Target, 6-carboxy-5,6,7,8-tetrahydropterin synthase from Bacteroidota: MYLCVIMVYITRRERFCAAHKLYREDWSIEKNENVFGNCSNVNWHGHNYDLFVTVKGDVNPTTGFLIDLKLMKTIILEHVVNKVDHKNINLDVDFMKDKMASTENIAIAIFEVLQPLFEAEQVQLHSIRLHETENNYVEYFGD

Starting antibody Fv: VH: QVQLQESGPGLVKPSQTLSLTCSFSGFDRSASSLQFGWIRQPSGKGLEWLAYIDKHGKTYYNPSLKSRLTISKDTSKNQVSLKITSVTAADTAVYFCARVVMGIFFYWGQGTLVTVSS VL: DIQMTQSTSSLSASVGDRVTITCRASQRIGKDLAWYQQKPGKAVKLLIYYASILRSGVPSRFSGSGSGTDYTLTISSLQQEDFATYFCQQYDSLPWTFGQGTKLEIK

The two are predicted to dock like this:
């Protein structure tokens, strides 16, 4: 008789900086300012984002690991961080194409990029937490 | 356990339609969001991508066979199917289904041999 | 269409050797390159994706490198179970295409 499951959660933190604005091109400047305020500044602005990626699953009884941490780091860096770091989210980030660059949408988009990759590596993506500032963050748990 | 299993007719006569089915199981996601493709390998030769169906149900085909191919997914049965019309001896191959992620074939079935012969 | 070329169709080596298999794309594909292992009677296995990311469960003696048009798969210390045919595949653009394969024979 064997123990069936030990569920483990692993979180990796990454940082990136990026420029963005909250702006609709089909609205006047005045309407954008009324709705988004300072976040609609025509010249974009930057944030230092903190990204927390949490995966979950069963510990491999042979290795003692849920996932190789170097693999987890590489997936996150190559598919998210290196695509967004030092970039303009409105203009230069493919996974944000045709999306408003709110913290909510960025977190959802990151989840959608990473979920199939971690699933294919036989772990589940549990959540994305994204801090736009020290006090402002979003958590997204998927469906 | 992630599993993909092809099934097919084994032998098909020239000019007929080849129908293949892939049964899949063991994925943590809804079947409707999963993406699949078909690849074939003639005896002693390389691999040829045939078709792909994305998470929205949009289909993509190798231009070299484009009018002859139909890929479909039945999420209620956990199956992906491929049809190839007007087959010839050149269609003799081992046929594989695979789970696709970003154009990468992460999981492959064991393959099924189809021989086109009079 | 992007042609993938593996210039060596067959390669012989001994257990313990360092082995390098090469793959060239007919145009730039960046890092959208995967490596697969095929053994007779077995399902094809993905080894490496994004040119250099080792899939979980693949032994660390396997590594991949390259970007642009030239790619390599390296086995740092060849083992008996590494006898197989190895294929590269580009996924930069449709149609996705494979190299012709390199059969690795162990002396």
């Amino acid at each position: 008789m064997y123990l069936c499951v030990i569920m483990v959660y692993i979180t990796r933190r990454e940082r990136f900086c990026a420029a963005h604005k909250l702006y609709r091109e089909d609205w006047s400047i005045e309407k954008n300012e009324n709705v988004f305020g300072n976040c609609s500044n025509v010249n974009w602005h930057g944030h230092n984002y903190d990204l927390f990626v949490t995966v979950k699953g069963d510990v491999n009884p042979t290795t003692g690991f849920l996932i190789d941490l170097k693999l987890m780091k590489t997936i996150i860096l190559e598919h998210v961080v290196n695509k967004v770091d030092h970039k303009n989210i409105n203009l230069d980030v493919d996974f944000m194409k045709d999306k408003m660059a709110s913290t909510e949408n960025i977190a959802i988009a990151i989840f959608e990029v990473l979920q199939p990759l971690f699933e294919a590596e036989q772990v589940q993506l549990h959540s994305i937490r994204l801090h736009e500032t020290e006090n402002n963050y979003v958590e997204y748990f998927g469906d | 356990q992630v599993q993909l299993q092809e099934s097919g007719p084994g032998l098909v006569k020239p000019s007929q339609t080849l129908s293949l089915t892939c049964s899949f199981s063991g994925f943590d996601r809804s079947a409707s969001s999963l993406q699949f493709g078909w690849i074939r390998q003639p005896s002693g030769k390389g691999l040829e991508w045939l078709a792909y169906i994305d998470k929205h149900g949009k289909t993509y085909y190798n231009p070299s066979l484009k009018s002859r191919l139909t890929i479909s997914k039945d999420t209620s049965k956990n199956q992906v199917s491929l049809k190839i019309t007007s087959v010839t001896a050149a269609d003799t191959a081992v046929y594989f289904c695979a789970r696709v992620v970003m154009g990468i074939f992460f999981y492959w079935g064991q393959g099924t041999l189809v021989t086109v012969s009079s | 269409d992007i042609q993938m070329t593996q210039s060596t169709s067959s390669l012989s080596a001994s257990v313990g050797d360092r082995v390098t298999i090469t793959c060239r794309a007919s145009q730039r594909i960046g890092k959208d390159l995967a490596w697969y292992q095929q053994k007779p009677g077995k399902a094809v296995k993905l080894l490496i994706y994004y040119a250099s990311i080792l899939r979980s469960g693949v032994p660390s003696r396997f590594s991949g490198s390259g970007s642009g048009t030239d790619y390599t798969l390296t086995i740092s210390s060849l083992q008996q179970e590494d006898f197989a045919t190895y294929f590269c595949q580009q996924y930069d653009s449709l149609p996705w295409t494979f190299g012709q394969g390199t059969k690795l024979e162990i002396k």

Antibody residues carry H: or L: for the heavy or light chain, and unprefixed residues are the target's. Numbering is sequential along each chain. All structures and binding outcomes here are computed, not measured.

The site is mostly helical and rich in glutamate. The heavy chain meets H79, P116, L117, E119, A120 and Q122, while the light chain covers T74, E78 and E121. Each round edits the best design so far, called the parent.

Does Y to F at position L:50 leave the target bound more firmly? No, the predicted grip is weaker, and the parent stays. In CDR-H3's partner chain, this CDR-L2 tyrosine rests against E78. Phenylalanine keeps the ring but drops the hydroxyl, suggesting that the polar tip matters, though the variant has no reliable structure to confirm it.

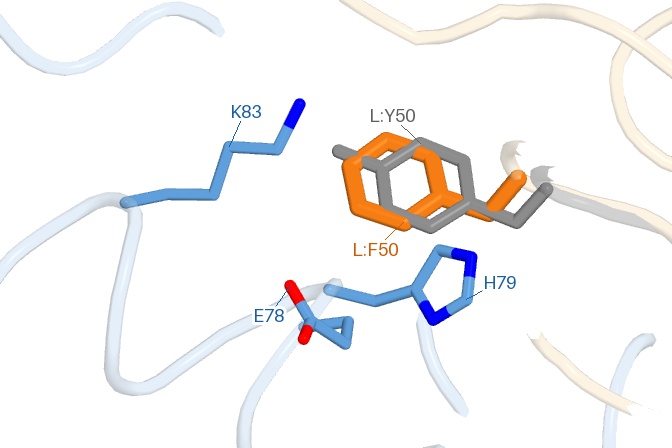
Y to F at position L:50, with the old side chain gray, the new one orange, and target residues E78, H79 and K83 blue. In every panel, a dashed line is a polar contact in that particular model; the description keeps to bonds found in a majority of the models.

Is I to V at position L:53 worth synthesizing for tighter binding? No, it is expected to bind worse and is set aside. This CDR-L2 isoleucine lies across T74 and E78, a helical turn apart. Valine, one carbon smaller, may span them poorly, but its placement is uncertain.

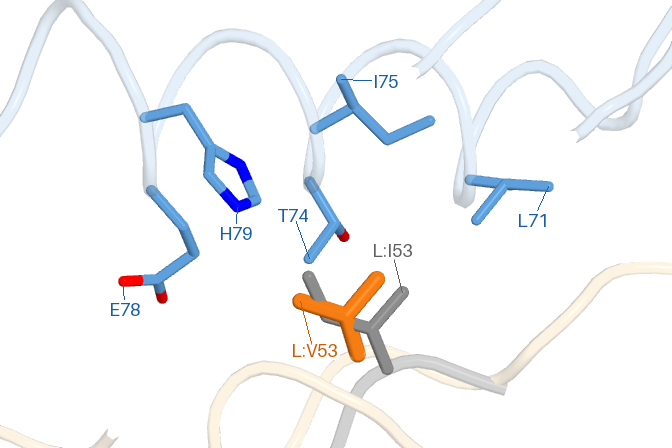
I to V at position L:53, beside T74, I75 and E78.

Does Y to E at position L:50 cost any binding? Yes, a large loss is predicted, so the parent stands. No dependable model emerges, but replacing the ring that touches E78 with a carboxylate plausibly trades packing for charge repulsion.

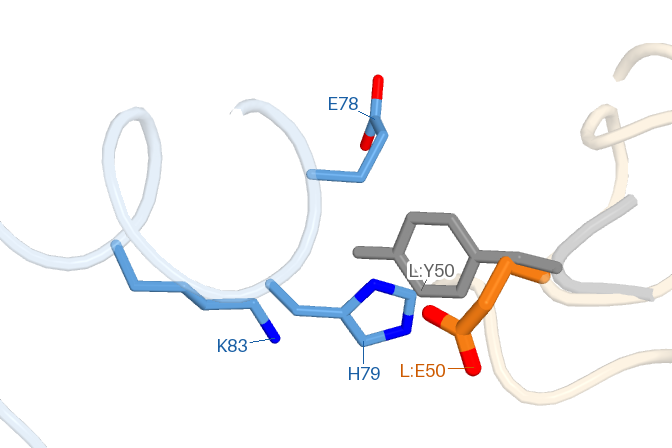
Y to E at position L:50, near E78, H79 and K83.

Would V to I at position H:101, together with Y to I at position L:50, be worth keeping? No, computed binding declines sharply. In the parent, the CDR-H3 valine touches P116 and the tyrosine touches E78, while the variant cannot be placed with confidence. The earlier L:50 results make tyrosine loss a suspect, but neither edit is tested alone.

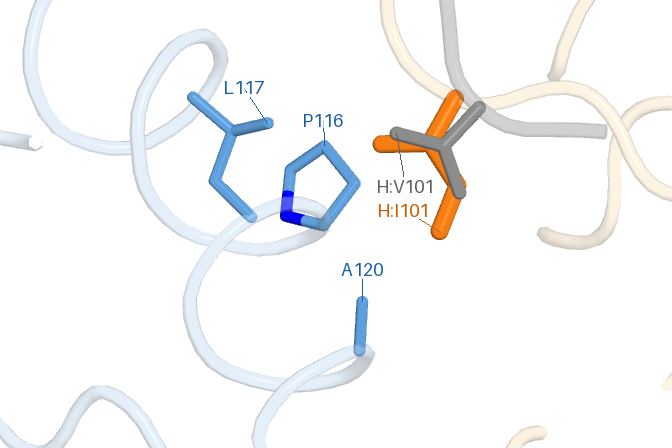
V to I at position H:101, with P116, L117 and A120.

Is D to L at position H:28 a stronger binder, a weaker binder, or no change? It is a stronger binder by prediction, and becomes the parent. The CDR-H1 aspartate hydrogen-bonds to E119 through its own backbone, whereas leucine settles against Q122 and V123. Added nonpolar contact and one less negative charge beside an acidic surface may both help.

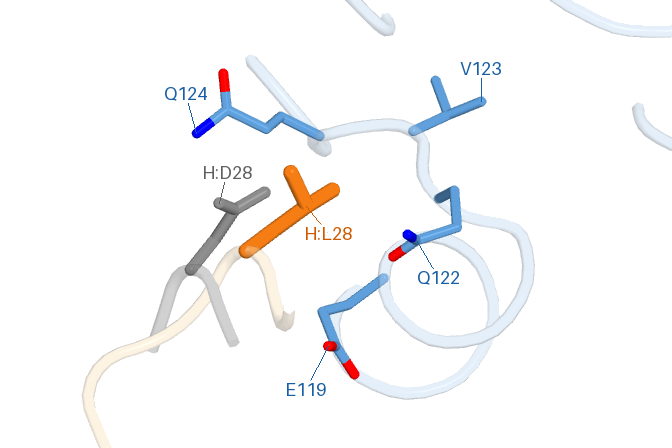
D to L at position H:28, among E119, Q122, V123 and Q124.

On this new parent, does I to V at position L:53 hold the target more firmly? No, modelled binding is again weaker, and isoleucine stays. Both residues touch T74 here, so the contacts alone do not explain the drop. Valine may simply bury less surface.

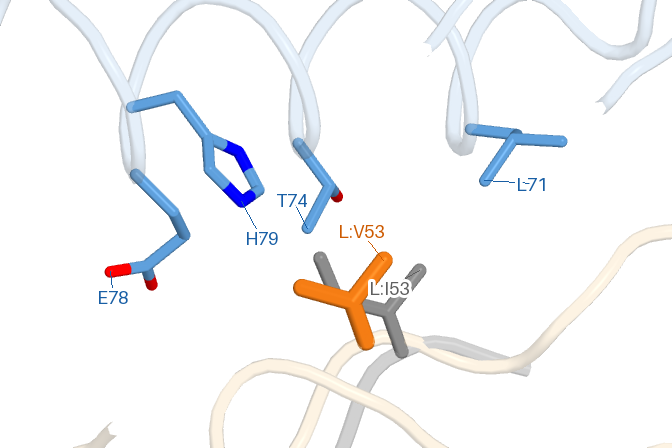
I to V at position L:53, with L71, T74, E78 and H79.

If tighter binding is the goal, is R to G at position L:55 worth making? No, it is predicted to bind worse and is dropped. Either residue at this CDR-L2 position only grazes E121. Elsewhere, the H:G26 backbone gains a hydrogen bond to Q122, while H:R29 loses its packing against Q115. Glycine's flexibility might loosen the loop and shift how the antibody sits.

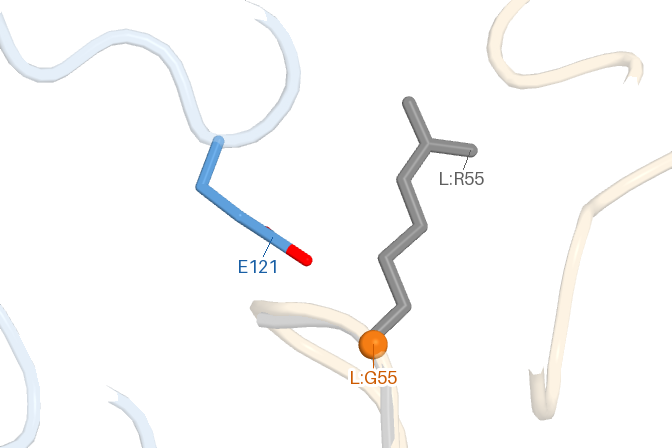
R to G at position L:55, next to E121.

Is there a binding penalty for Q to E at position H:35? No, predicted binding improves, and the edit is carried forward. Neither residue at this CDR-H1 position keeps any lasting contact with the target, so the gain is unexplained. An indirect effect on neighboring loops is possible.

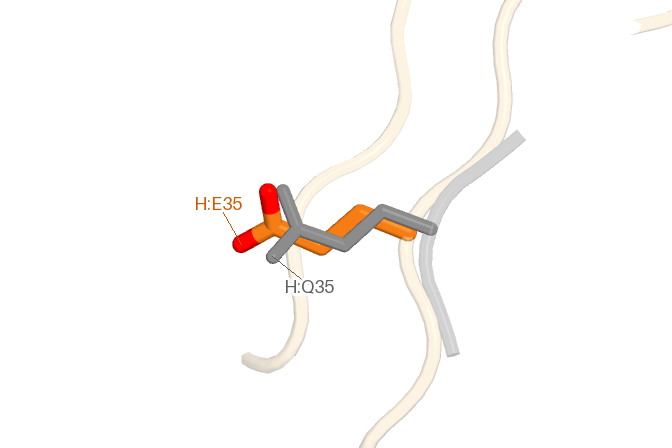
Q to E at position H:35, with no target residue close enough to draw.

If F to H at position H:27 were adopted, would it earn its place? Not especially, since computed binding barely changes, and the parent is retained. Both rings merely brush E119 from CDR-H1. A salt bridge from H:R29 to E119 and packing between H:V101 and A120 appear, showing that extra contacts need not bring a net benefit.

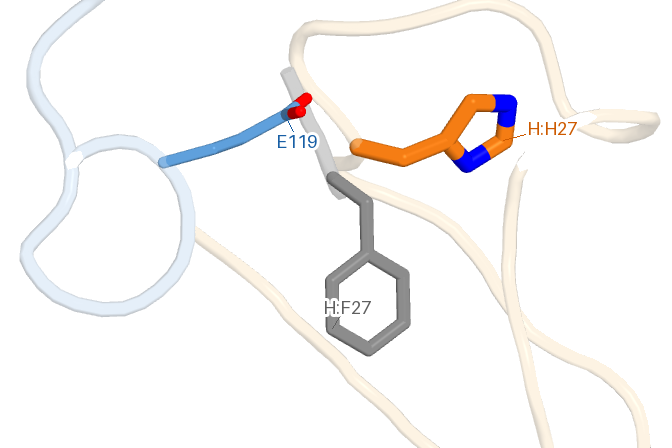
F to H at position H:27, beside E119.

Where does I to M at position L:53 belong: stronger, weaker, or unchanged? It is predicted to be much weaker and is discarded. The parent's isoleucine sits against T74 and E78, and the methionine variant yields no trustworthy arrangement. With both a shorter and a longer, more flexible replacement faring worse, isoleucine's particular shape seems to matter.

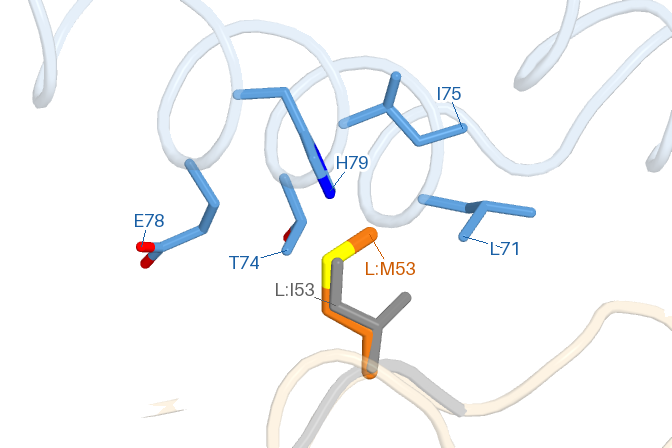
I to M at position L:53, near T74, I75 and E78.

Does R to A at position L:55 tighten the hold on the target? No, the modelled hold is about as firm, and the parent stays. Alanine, like arginine, scarcely reaches E121, and H:V101 gains contact with A120. Arginine thus looks dispensable, which suggests that glycine's earlier penalty comes from backbone freedom rather than lost charge.

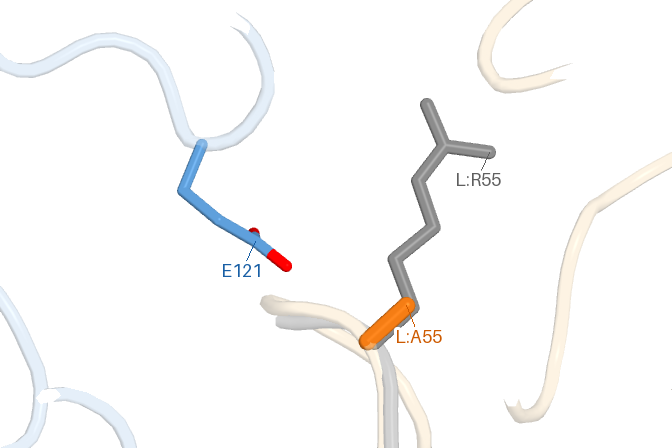
R to A at position L:55, with E121.

Would Y to G at position L:49 merit synthesis as a tighter binder? No, weaker binding is expected, so tyrosine remains. This framework residue both lies against E121 and hydrogen-bonds to it, while glycine keeps no stable contact. A new hydrogen bond from the H:G26 backbone to Q122 apparently cannot compensate.

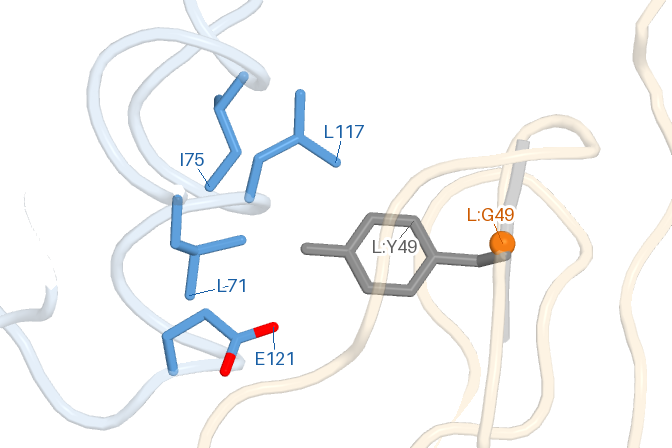
Y to G at position L:49, with L71, I75, L117 and E121.

Does Y to H at position L:49 give up any binding? Yes, predicted binding falls, and the edit is left behind. Histidine only skims L117 and E121, probably being too short to reproduce tyrosine's hydrogen bond and packing with E121. The H:G26 backbone bonds to Q122, and E119 exchanges its salt bridge with H:R99 for one with H:R29.

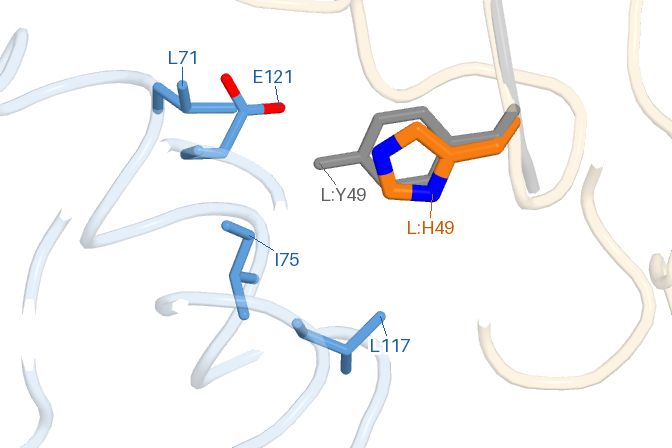
Y to H at position L:49, near L71, I75, L117 and E121.

Is R to H at position H:29 worth keeping? Not particularly, as modelled binding is about the same, and arginine stays. Histidine loses the hydrogen bond to Q115 but still presses against Q115 and E119. Packing may therefore matter more than that bond at this CDR-H1 position.

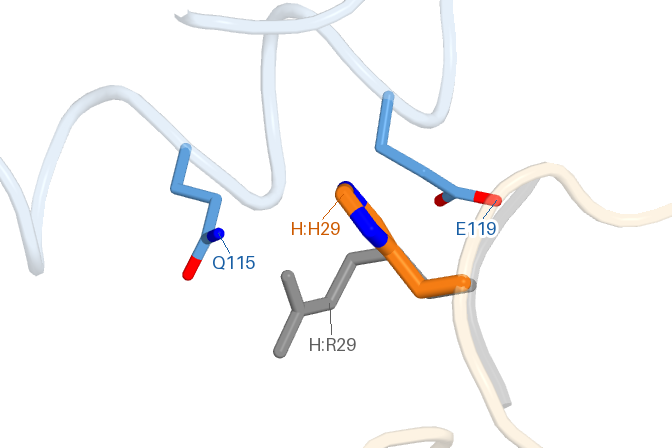
R to H at position H:29, beside Q115 and E119.

Does Y to K at position L:49 sort as stronger, weaker, or unchanged? It sorts as far weaker in predicted binding, so the parent holds. Lysine might seem a natural partner for E121, yet the variant has no credible bound structure. Opposite charge appears to be no substitute for tyrosine's ring packing and hydrogen bond.

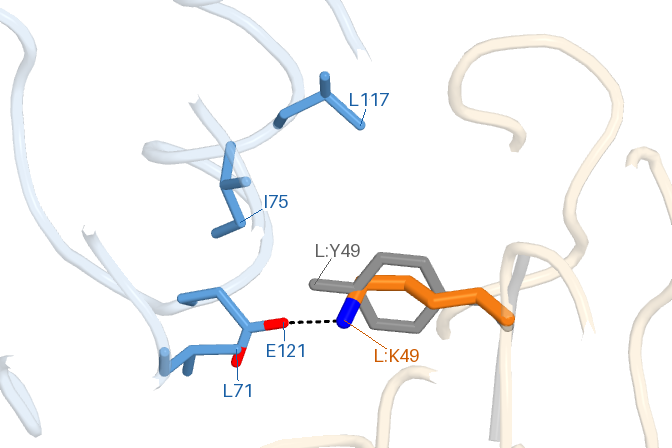
Y to K at position L:49, among L71, I75, L117 and E121.

Do M to Y at position H:102 and Y to F at position H:107 together leave the target more firmly bound? Yes, firmer binding is predicted, and both CDR-H3 edits are kept. Methionine touches H79 and L117, whereas the new tyrosine lies along V113, P116 and L117 and hydrogen-bonds to the backbone of E112 and V113. At H:107, phenylalanine gives up a hydrogen bond to the A120 backbone but rests against A120 and Q122. A ring with a polar tip plausibly suits the helix beside H:102, though neither edit can be credited alone.

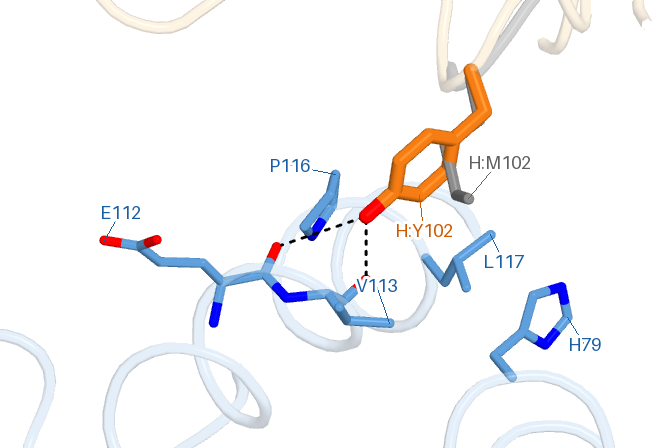
M to Y at position H:102, with H79, E112, V113, P116 and L117.

The best design overall carries H:L28, H:E35, H:Y102 and H:F107. Its predicted binding is far better than the start's, and its interface is modelled with confidence.

Final antibody Fv: VH: QVQLQESGPGLVKPSQTLSLTCSFSGFLRSASSLEFGWIRQPSGKGLEWLAYIDKHGKTYYNPSLKSRLTISKDTSKNQVSLKITSVTAADTAVYFCARVVYGIFFFWGQGTLVTVSS VL: DIQMTQSTSSLSASVGDRVTITCRASQRIGKDLAWYQQKPGKAVKLLIYYASILRSGVPSRFSGSGSGTDYTLTISSLQQEDFATYFCQQYDSLPWTFGQGTKLEIK

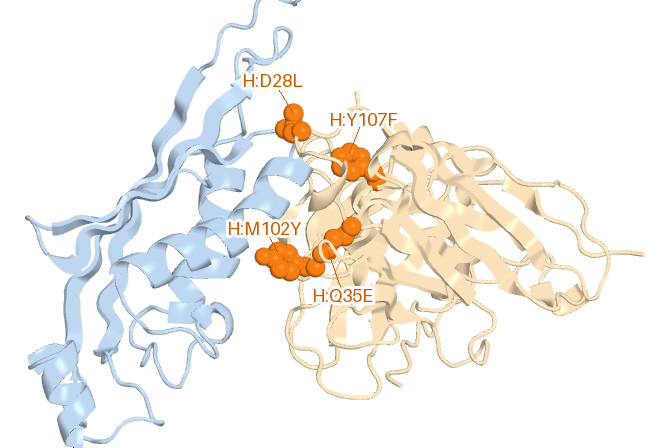
The final complex, with the target pale blue, the binder pale orange, and side chains that differ from the start as orange spheres.

On the light chain, the predictions favor tyrosine at L:49 to engage E121, alongside hydrogen bonds from L:S56, and isoleucine at L:53 across T74 and E78. They also favor tyrosine at L:50, which in the final model covers E78 and H79 and hydrogen-bonds to K83, a possible reason why its hydroxyl matters. L:K31 adds a salt bridge to E78.

On the heavy chain, they favor nonpolar leucine at H:28 against E119 and Q122 through Q124, the aromatic pair H:Y102 and H:F107, and, for unclear reasons, glutamate at H:35. H:V101 and H:F106 supply nonpolar contact with P116 and A120. Histidine at H:27 or H:29 and alanine at L:55 are tolerated without clear gain. The predictions argue against glycine at L:55, reshaping L:I53, and replacing L:Y49 or L:Y50, especially with a charged side chain.